Designing a nanobody against maize BTB/POZ and MATH domain-containing protein 1

The target is BTB/POZ and MATH domain-containing protein 1 from Zea mays, possibly just one domain of it: MENAKTRSILLHGIRPETFRVLLRFMYTDALPGDELVESSSDVDLFHDLLAAADMHQLGRLKLLCARKLWDCVSPETVAKILGCAETNNCSELKSACLDFFLLEENFKVAVLTDEYFQLMQSFPSVIDEIRARRGFDRQT

The starting nanobody, numbered sequentially along the chain, is: EVQLVESGGGLVQTGDSLRLSCAASGSTEGAFYYAWFRQAPGKQRELVARVNSKGTIEYADFAKVRFTISRDTAKQTVYLQMSSLRPEDTAVYYCAVFIDFEWYWGQGTQVTVSS

The two are predicted to dock like this:
Amino acid sequence: MENAKTRSILLHGIRPETFRVLLRFMYTDALPGDELVESSSDVDLFHDLLAAADMHQLGRLKLLCARKLWDCVSPETVAKILGCAETNNCSELKSACLDFFLLEENFKVAVLTDEYFQLMQSFPSVIDEIRARRGFDRQT
Amino acid sequence: EVQLVESGGGLVQTGDSLRLSCAASGSTEGAFYYAWFRQAPGKQRELVARVNSKGTIEYADFAKVRFTISRDTAKQTVYLQMSSLRPEDTAVYYCAVFIDFEWYWGQGTQVTVSS
Repeated sequence: MENAKTRSILLHGIRPETFRVLLRFMYTDALPGDELVESSSDVDLFHDLLAAADMHQLGRLKLLCARKLWDCVSPETVAKILGCAETNNCSELKSACLDFFLLEENFKVAVLTDEYFQLMQSFPSVIDEIRARRGFDRQT
Repeated sequence: EVQLVESGGGLVQTGDSLRLSCAASGSTEGAFYYAWFRQAPGKQRELVARVNSKGTIEYADFAKVRFTISRDTAKQTVYLQMSSLRPEDTAVYYCAVFIDFEWYWGQGTQVTVSS
């Protein structure tokens, strides 16, 4: 019983909290309303929902999750959300996050996060896209 | 290719001072930040201090009063002067350089502060 959360993860790779929100969406066609992003746990929730939506081809849920994740974007979260967008093929969210990241006021904080260090290791293609997008901006 | 070599770590007593040095070799052209990070056992790596290409310095809260970062641009060396050391400063200290959106790391130097 003490491993209920672990067993939920092993079952479909979905935490119980994420599964409850997914089921609520399937019955109500709505995501949780006015909750503000105050911690990385809200980003984790919408990250997990986005992955579930991508896996099950729930396009409207995927779009809604991407919009919620965009609302969570800050210098502290952008590296995590970039990884999430890359993993789940969210090109519009990725592009918006890249534009956000390329402002020095944002990346000076973002590059200190553990998620940025993980991005460098796990998604070198995103780093290449950062470099290319900066070069493109210099040409325009 | 850039290489970073830290030195100056060791075992010291509470209240002591240490000066860490980091010699950079290879191409540092376009370096955006020079930084010191630390990682204590069981904790995540955390920024201690950084300096950007224009000389602007930022410190972590724990370092603001007791630690000083500096650079010798001619020698491609960055320093961390640590004063009034405490046991909670015990960690591996890493030199790092941020170039073209990537961090490059040294091997780390151990600082151990005994009571």

Nothing here has been tested at the bench, so all structures and effects on binding are predictions.

Introduced into the binder, F32P+E58R gives a lower predicted affinity than the start, which serves as the reference. Proline removes an aromatic ring from CDR1 and constrains its backbone, while arginine reverses a charge in CDR2. Neither design has a reliable placement on the target, so contacts cannot explain the drop.

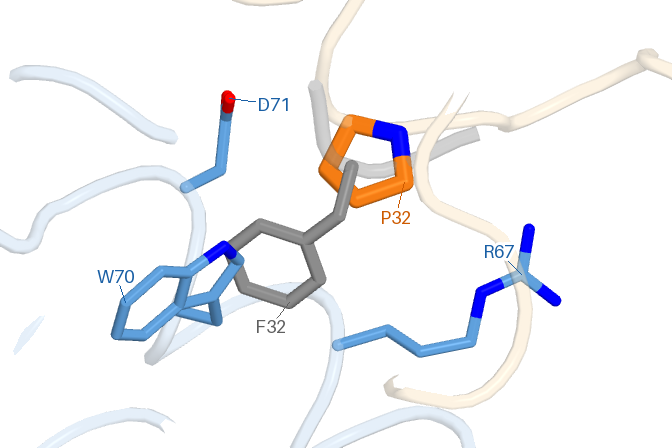
F32P near target R67, W70 and D71, with the old binder overlaid on the new pose (old side chain gray, new one orange, target residues blue). Here and below, any dashes link polar atoms that lie close in one sampled model; the text counts only contacts that most of the models share.

After F32L+F101D, the predicted affinity is lower. The binder trades a CDR1 ring for a smaller aliphatic group and a CDR3 ring for an acid. Losing hydrophobic surface may hurt, but the binding mode remains uncertain.

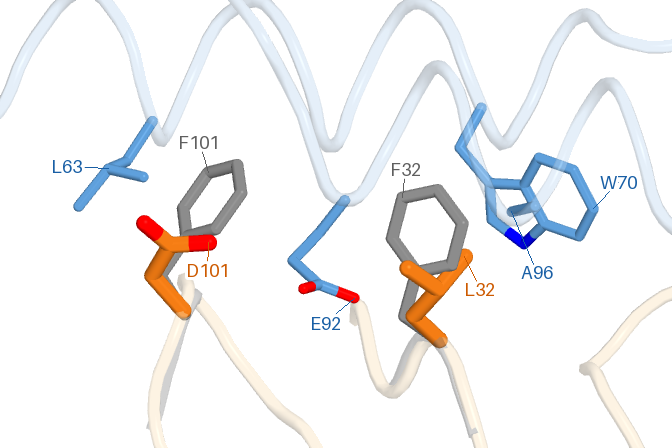
F32L+F101D near target L63, W70, E92 and A96, with the old binder overlaid on the new pose.

With F32Y+K54R, the modelled complex seems more loosely bound. Both replacements are conservative, adding a hydroxyl in CDR1 and keeping a positive charge in CDR2. Again there are no trustworthy contacts to interpret.

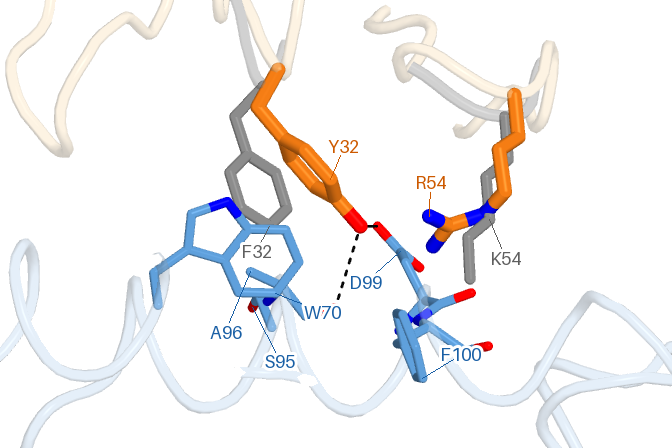
F32Y+K54R near target W70, S95, A96, D99 and F100, with the old binder overlaid on the new pose.

The CDR3 pair F98Y+D100E compromises the predicted affinity. One ring becomes more polar and an acid grows by a methylene, yet the binder still has no settled position. The start remains the reference.

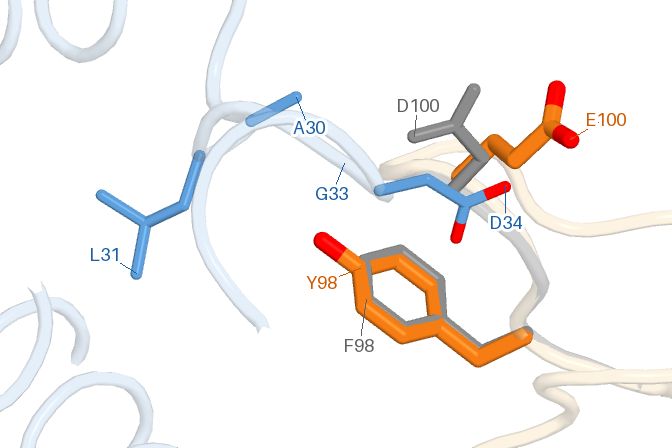
F98Y+D100E near target A30, L31, G33 and D34, with the old binder overlaid on the new pose.

After T28I, the predicted affinity is higher, and this variant becomes the reference. The binder now takes up a defined position against a helical surface of the target. The new CDR1 isoleucine makes no consistent contact there, so its effect is presumably indirect, perhaps through the shape of the loop.

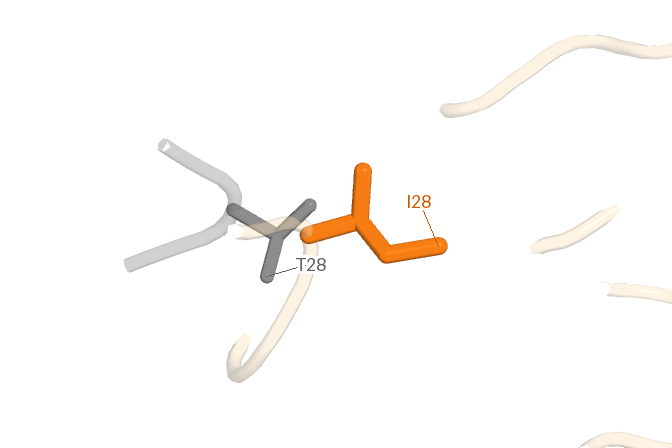
T28I, with no target residue near enough to draw.

With Y33L, the modelled complex seems much more loosely bound. In the reference, this CDR1 tyrosine lies against target K108, V111 and L112 and hydrogen-bonds to the backbone of K108. Leucine is hydrophobic but shorter and has no hydroxyl, and the pose becomes unreliable. The site probably needs the ring, the hydrogen bond or both.

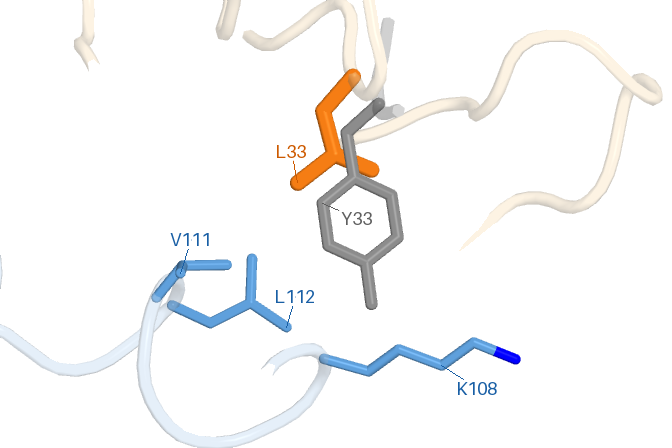
Y33L beside target K108, V111 and L112.

Introduced into CDR3, F98M+W103Y gives a sharply reduced predicted affinity. Binder F98 rests on target V111 and Y116, while W103 covers L112, Y116, F117 and M120 and hydrogen-bonds to the V111 backbone. The variant loses its defined pose. Tyrosine may be unable to reproduce the indole's breadth and bonding geometry, though this pair alone cannot assign blame.

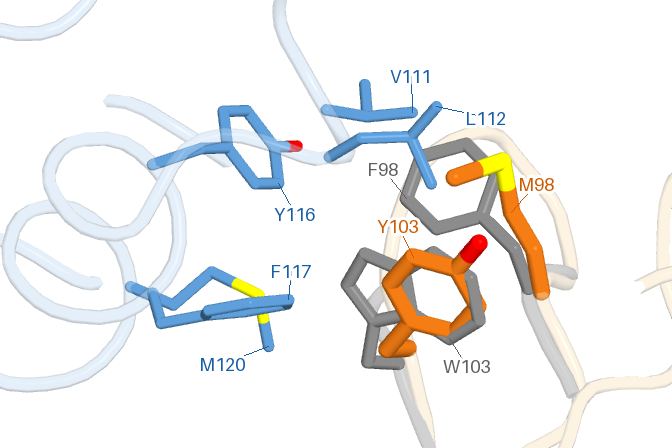
F98M+W103Y overlaid on the earlier pose, beside target V111, L112, Y116, F117 and M120.

After D100A+F101E, the predicted affinity is far lower. Binder D100 forms salt bridges with target R131 and R134, and its backbone hydrogen-bonds to R131. Binder F101 nestles among the target's F101, L102, F107, I130 and R134, with a backbone hydrogen bond to Y116. The variant has no dependable placement, plausibly because it removes the salt bridges and brings a charge to a largely hydrophobic pocket.

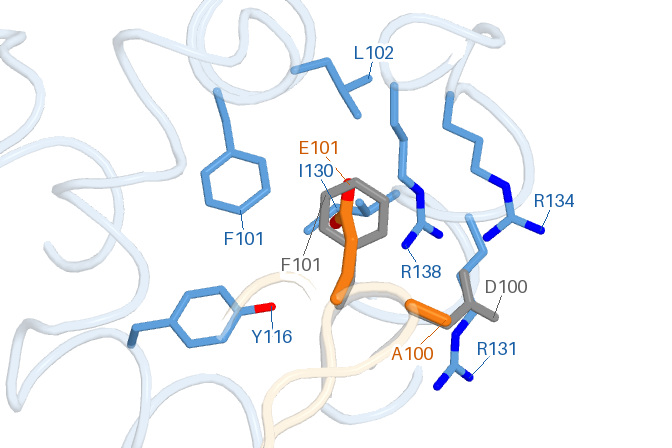
D100A+F101E overlaid on the earlier pose, beside target F101, L102, Y116, I130, R131, R134 and R138.

With Y33W+F98M, the modelled complex seems far looser and its arrangement becomes uncertain. The binder's Y33 and F98 both touch target V111 in the reference, so this alters two sides of one patch. Tryptophan is aromatic but bulkier and lacks the hydroxyl, which may spoil the fit at target K108. The methionine could also contribute.

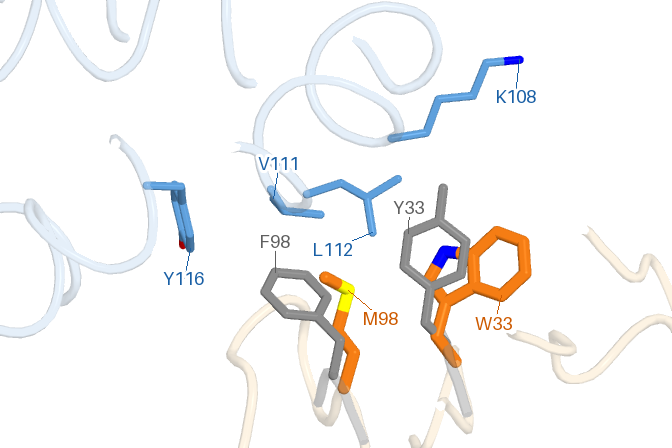
Y33W+F98M overlaid on the earlier pose, beside target K108, V111, L112 and Y116.

Introduced together, R50Y+F98M improves the predicted affinity and becomes the reference. Binder Y50 in CDR2 meets target L112 as the arginine did, and M98 keeps the contacts with V111 and Y116. A neutral ring may suit leucine better than a charged side chain does, but neither replacement can be credited alone. Since methionine is tolerated here, W103Y and Y33W look the likelier causes of the earlier losses.

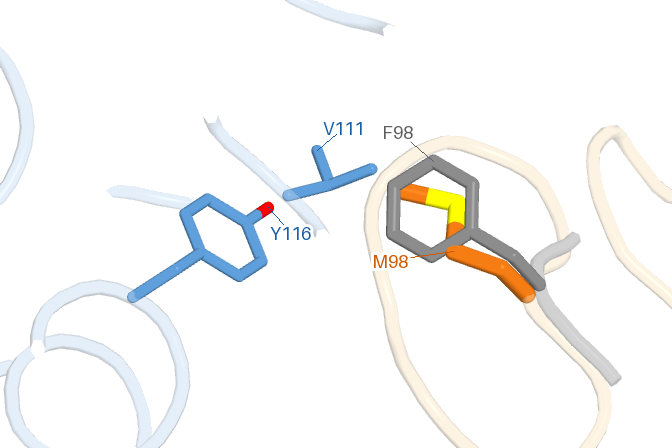
F98M beside target V111 and Y116.

After Y33E, the predicted affinity is much lower and no clear pose survives. An acid might seem a good partner for target K108, but the binder's tyrosine bonds to that residue's backbone and also covers V111 and L112. Glutamate offers little nonpolar surface and cannot donate that hydrogen bond when charged. As with leucine, the loss suggests a specific need for tyrosine.

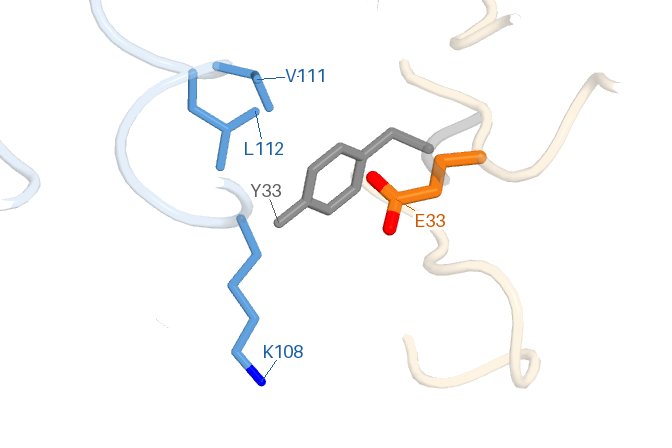
Y33E overlaid on the earlier pose, beside target K108, V111 and L112.

With E102L+W103D, the modelled complex seems far more loosely bound. The binder gives up the salt bridge from E102 to target R131, and a small acid replaces the indole lying across target L112, Y116 and F117. Either change could explain why the variant no longer docks convincingly.

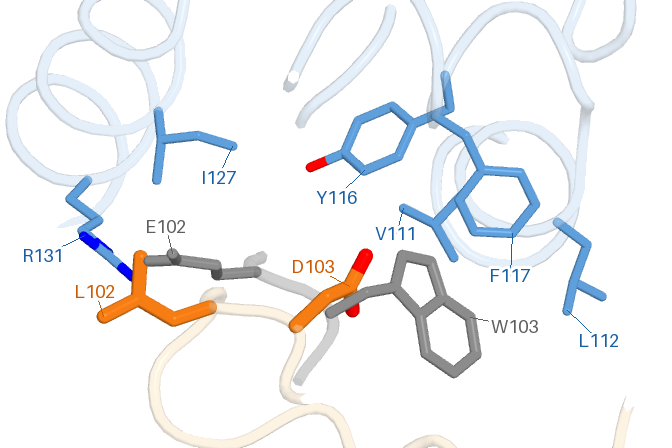
E102L+W103D overlaid on the earlier pose, beside target V111, L112, Y116, F117, I127 and R131.

Introduced into CDR3, D100N+Y104I leaves the predicted affinity roughly conserved, and the reference stays. Binder N100 loses the salt bridges to target R131 and R134 but still leans on R131 and keeps the backbone hydrogen bond. Binder position 104 has no lasting contact either way. Unless the isoleucine compensates, the charge at 100 is dispensable, which casts more suspicion on F101E in the earlier pair.

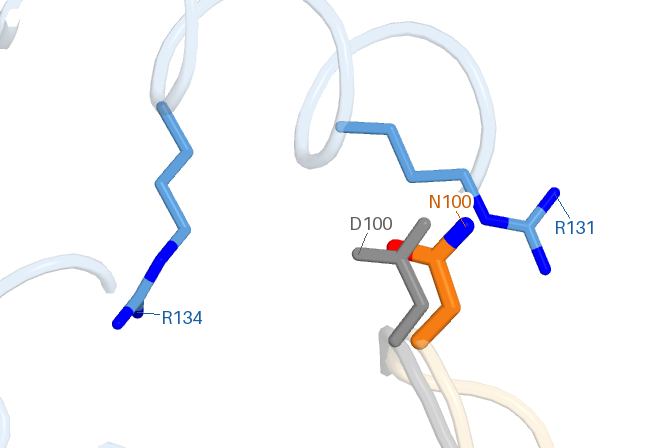
D100N beside target R131 and R134.

After M98L+W103L, the predicted affinity is far lower and the placement is again unreliable. Both binder positions stay hydrophobic, but leucine at 103 is much smaller than tryptophan and has no side-chain donor for the target's V111 backbone. Branching at 98 might also fit poorly against target V111 and Y116. Every variant lacking W103 fares badly, although each carries a second replacement.

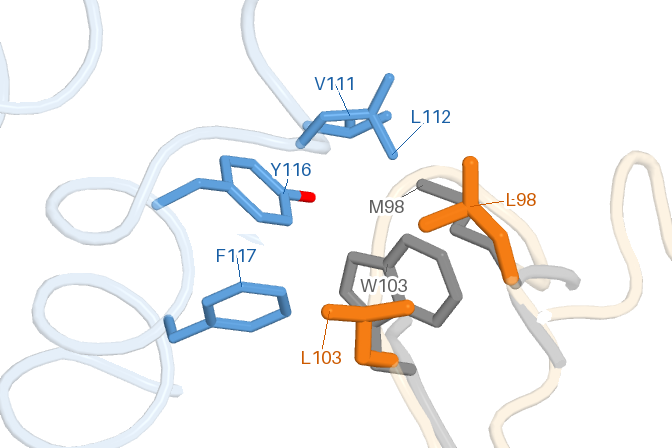
M98L+W103L overlaid on the earlier pose, beside target V111, L112, Y116 and F117.

With Y34M+N52D, the modelled complex seems much more tightly bound, and this variant becomes the reference. Neither binder position, in CDR1 and CDR2 respectively, touches the target consistently before or after, so contacts do not explain the gain. The pair may help shape the loops around the neighboring Y33 and Y50.

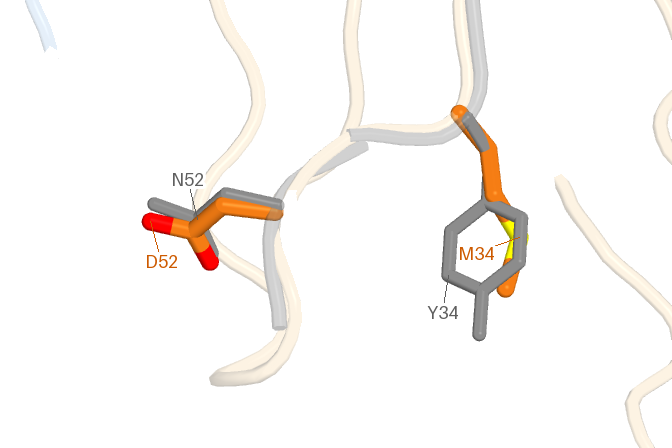
Y34M+N52D, with no target residue near enough to draw.

Introduced into the binder, F32W+Y50D gives a greatly compromised predicted affinity. Binder F32 spans target E104, F107 and K108, whereas W32 touches only F107, and the adjacent Y33 no longer rests against K108. Binder D50 still reaches target L112, and E102 gains close contact with R131. The larger ring may displace CDR1, and an acid is probably a poor neighbor for leucine, but the two effects cannot be separated.

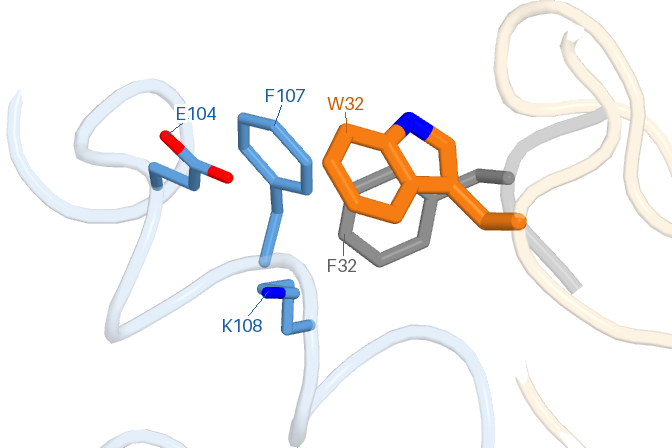
F32W beside target E104, F107 and K108.

The best design carries T28I+Y34M+R50Y+N52D+F98M. It is predicted to bind far better than the start, with moderate confidence in the interface.

Its sequence is: EVQLVESGGGLVQTGDSLRLSCAASGSIEGAFYMAWFRQAPGKQRELVAYVDSKGTIEYADFAKVRFTISRDTAKQTVYLQMSSLRPEDTAVYYCAVMIDFEWYWGQGTQVTVSS

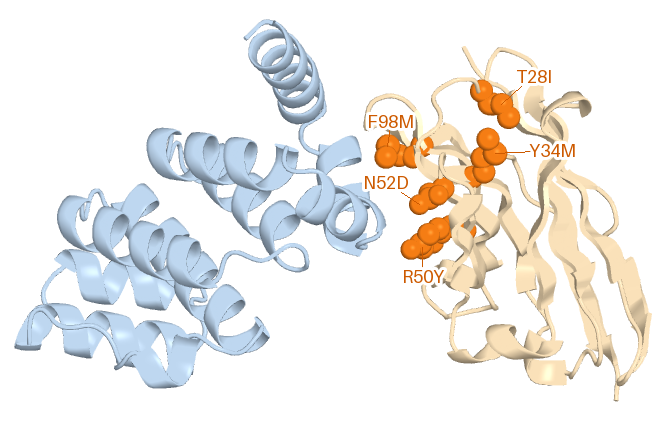
The final complex, with the target pale blue, the binder pale orange and side chains that differ from the start as orange spheres.

For this target, the predictions favor aromatic coverage of a mostly hydrophobic helical surface. In CDR1, keep F32 against target E104, F107 and K108, and Y33 for its bond to the K108 backbone and its contact with V111 and L112. In CDR3, keep F101 in the pocket around target F107 and I130, and W103 bonded to the V111 backbone and spread across L112, Y116, F117 and M120. The evidence is most direct for Y33, since the others change only in pairs.

Around that core, the favored design sets Y50 against target L112, M98 against V111, and framework F37 and W105 against F117. Binder D100 and E102 meet the target's arginines, though neutral asparagine appears acceptable at 100. Retain I28 and the M34 and D52 pair, whose predicted benefits come without direct contact. The predictions argue against putting acids on the hydrophobic patches, shrinking the central aromatics, or enlarging binder positions 32 and 33 to tryptophan.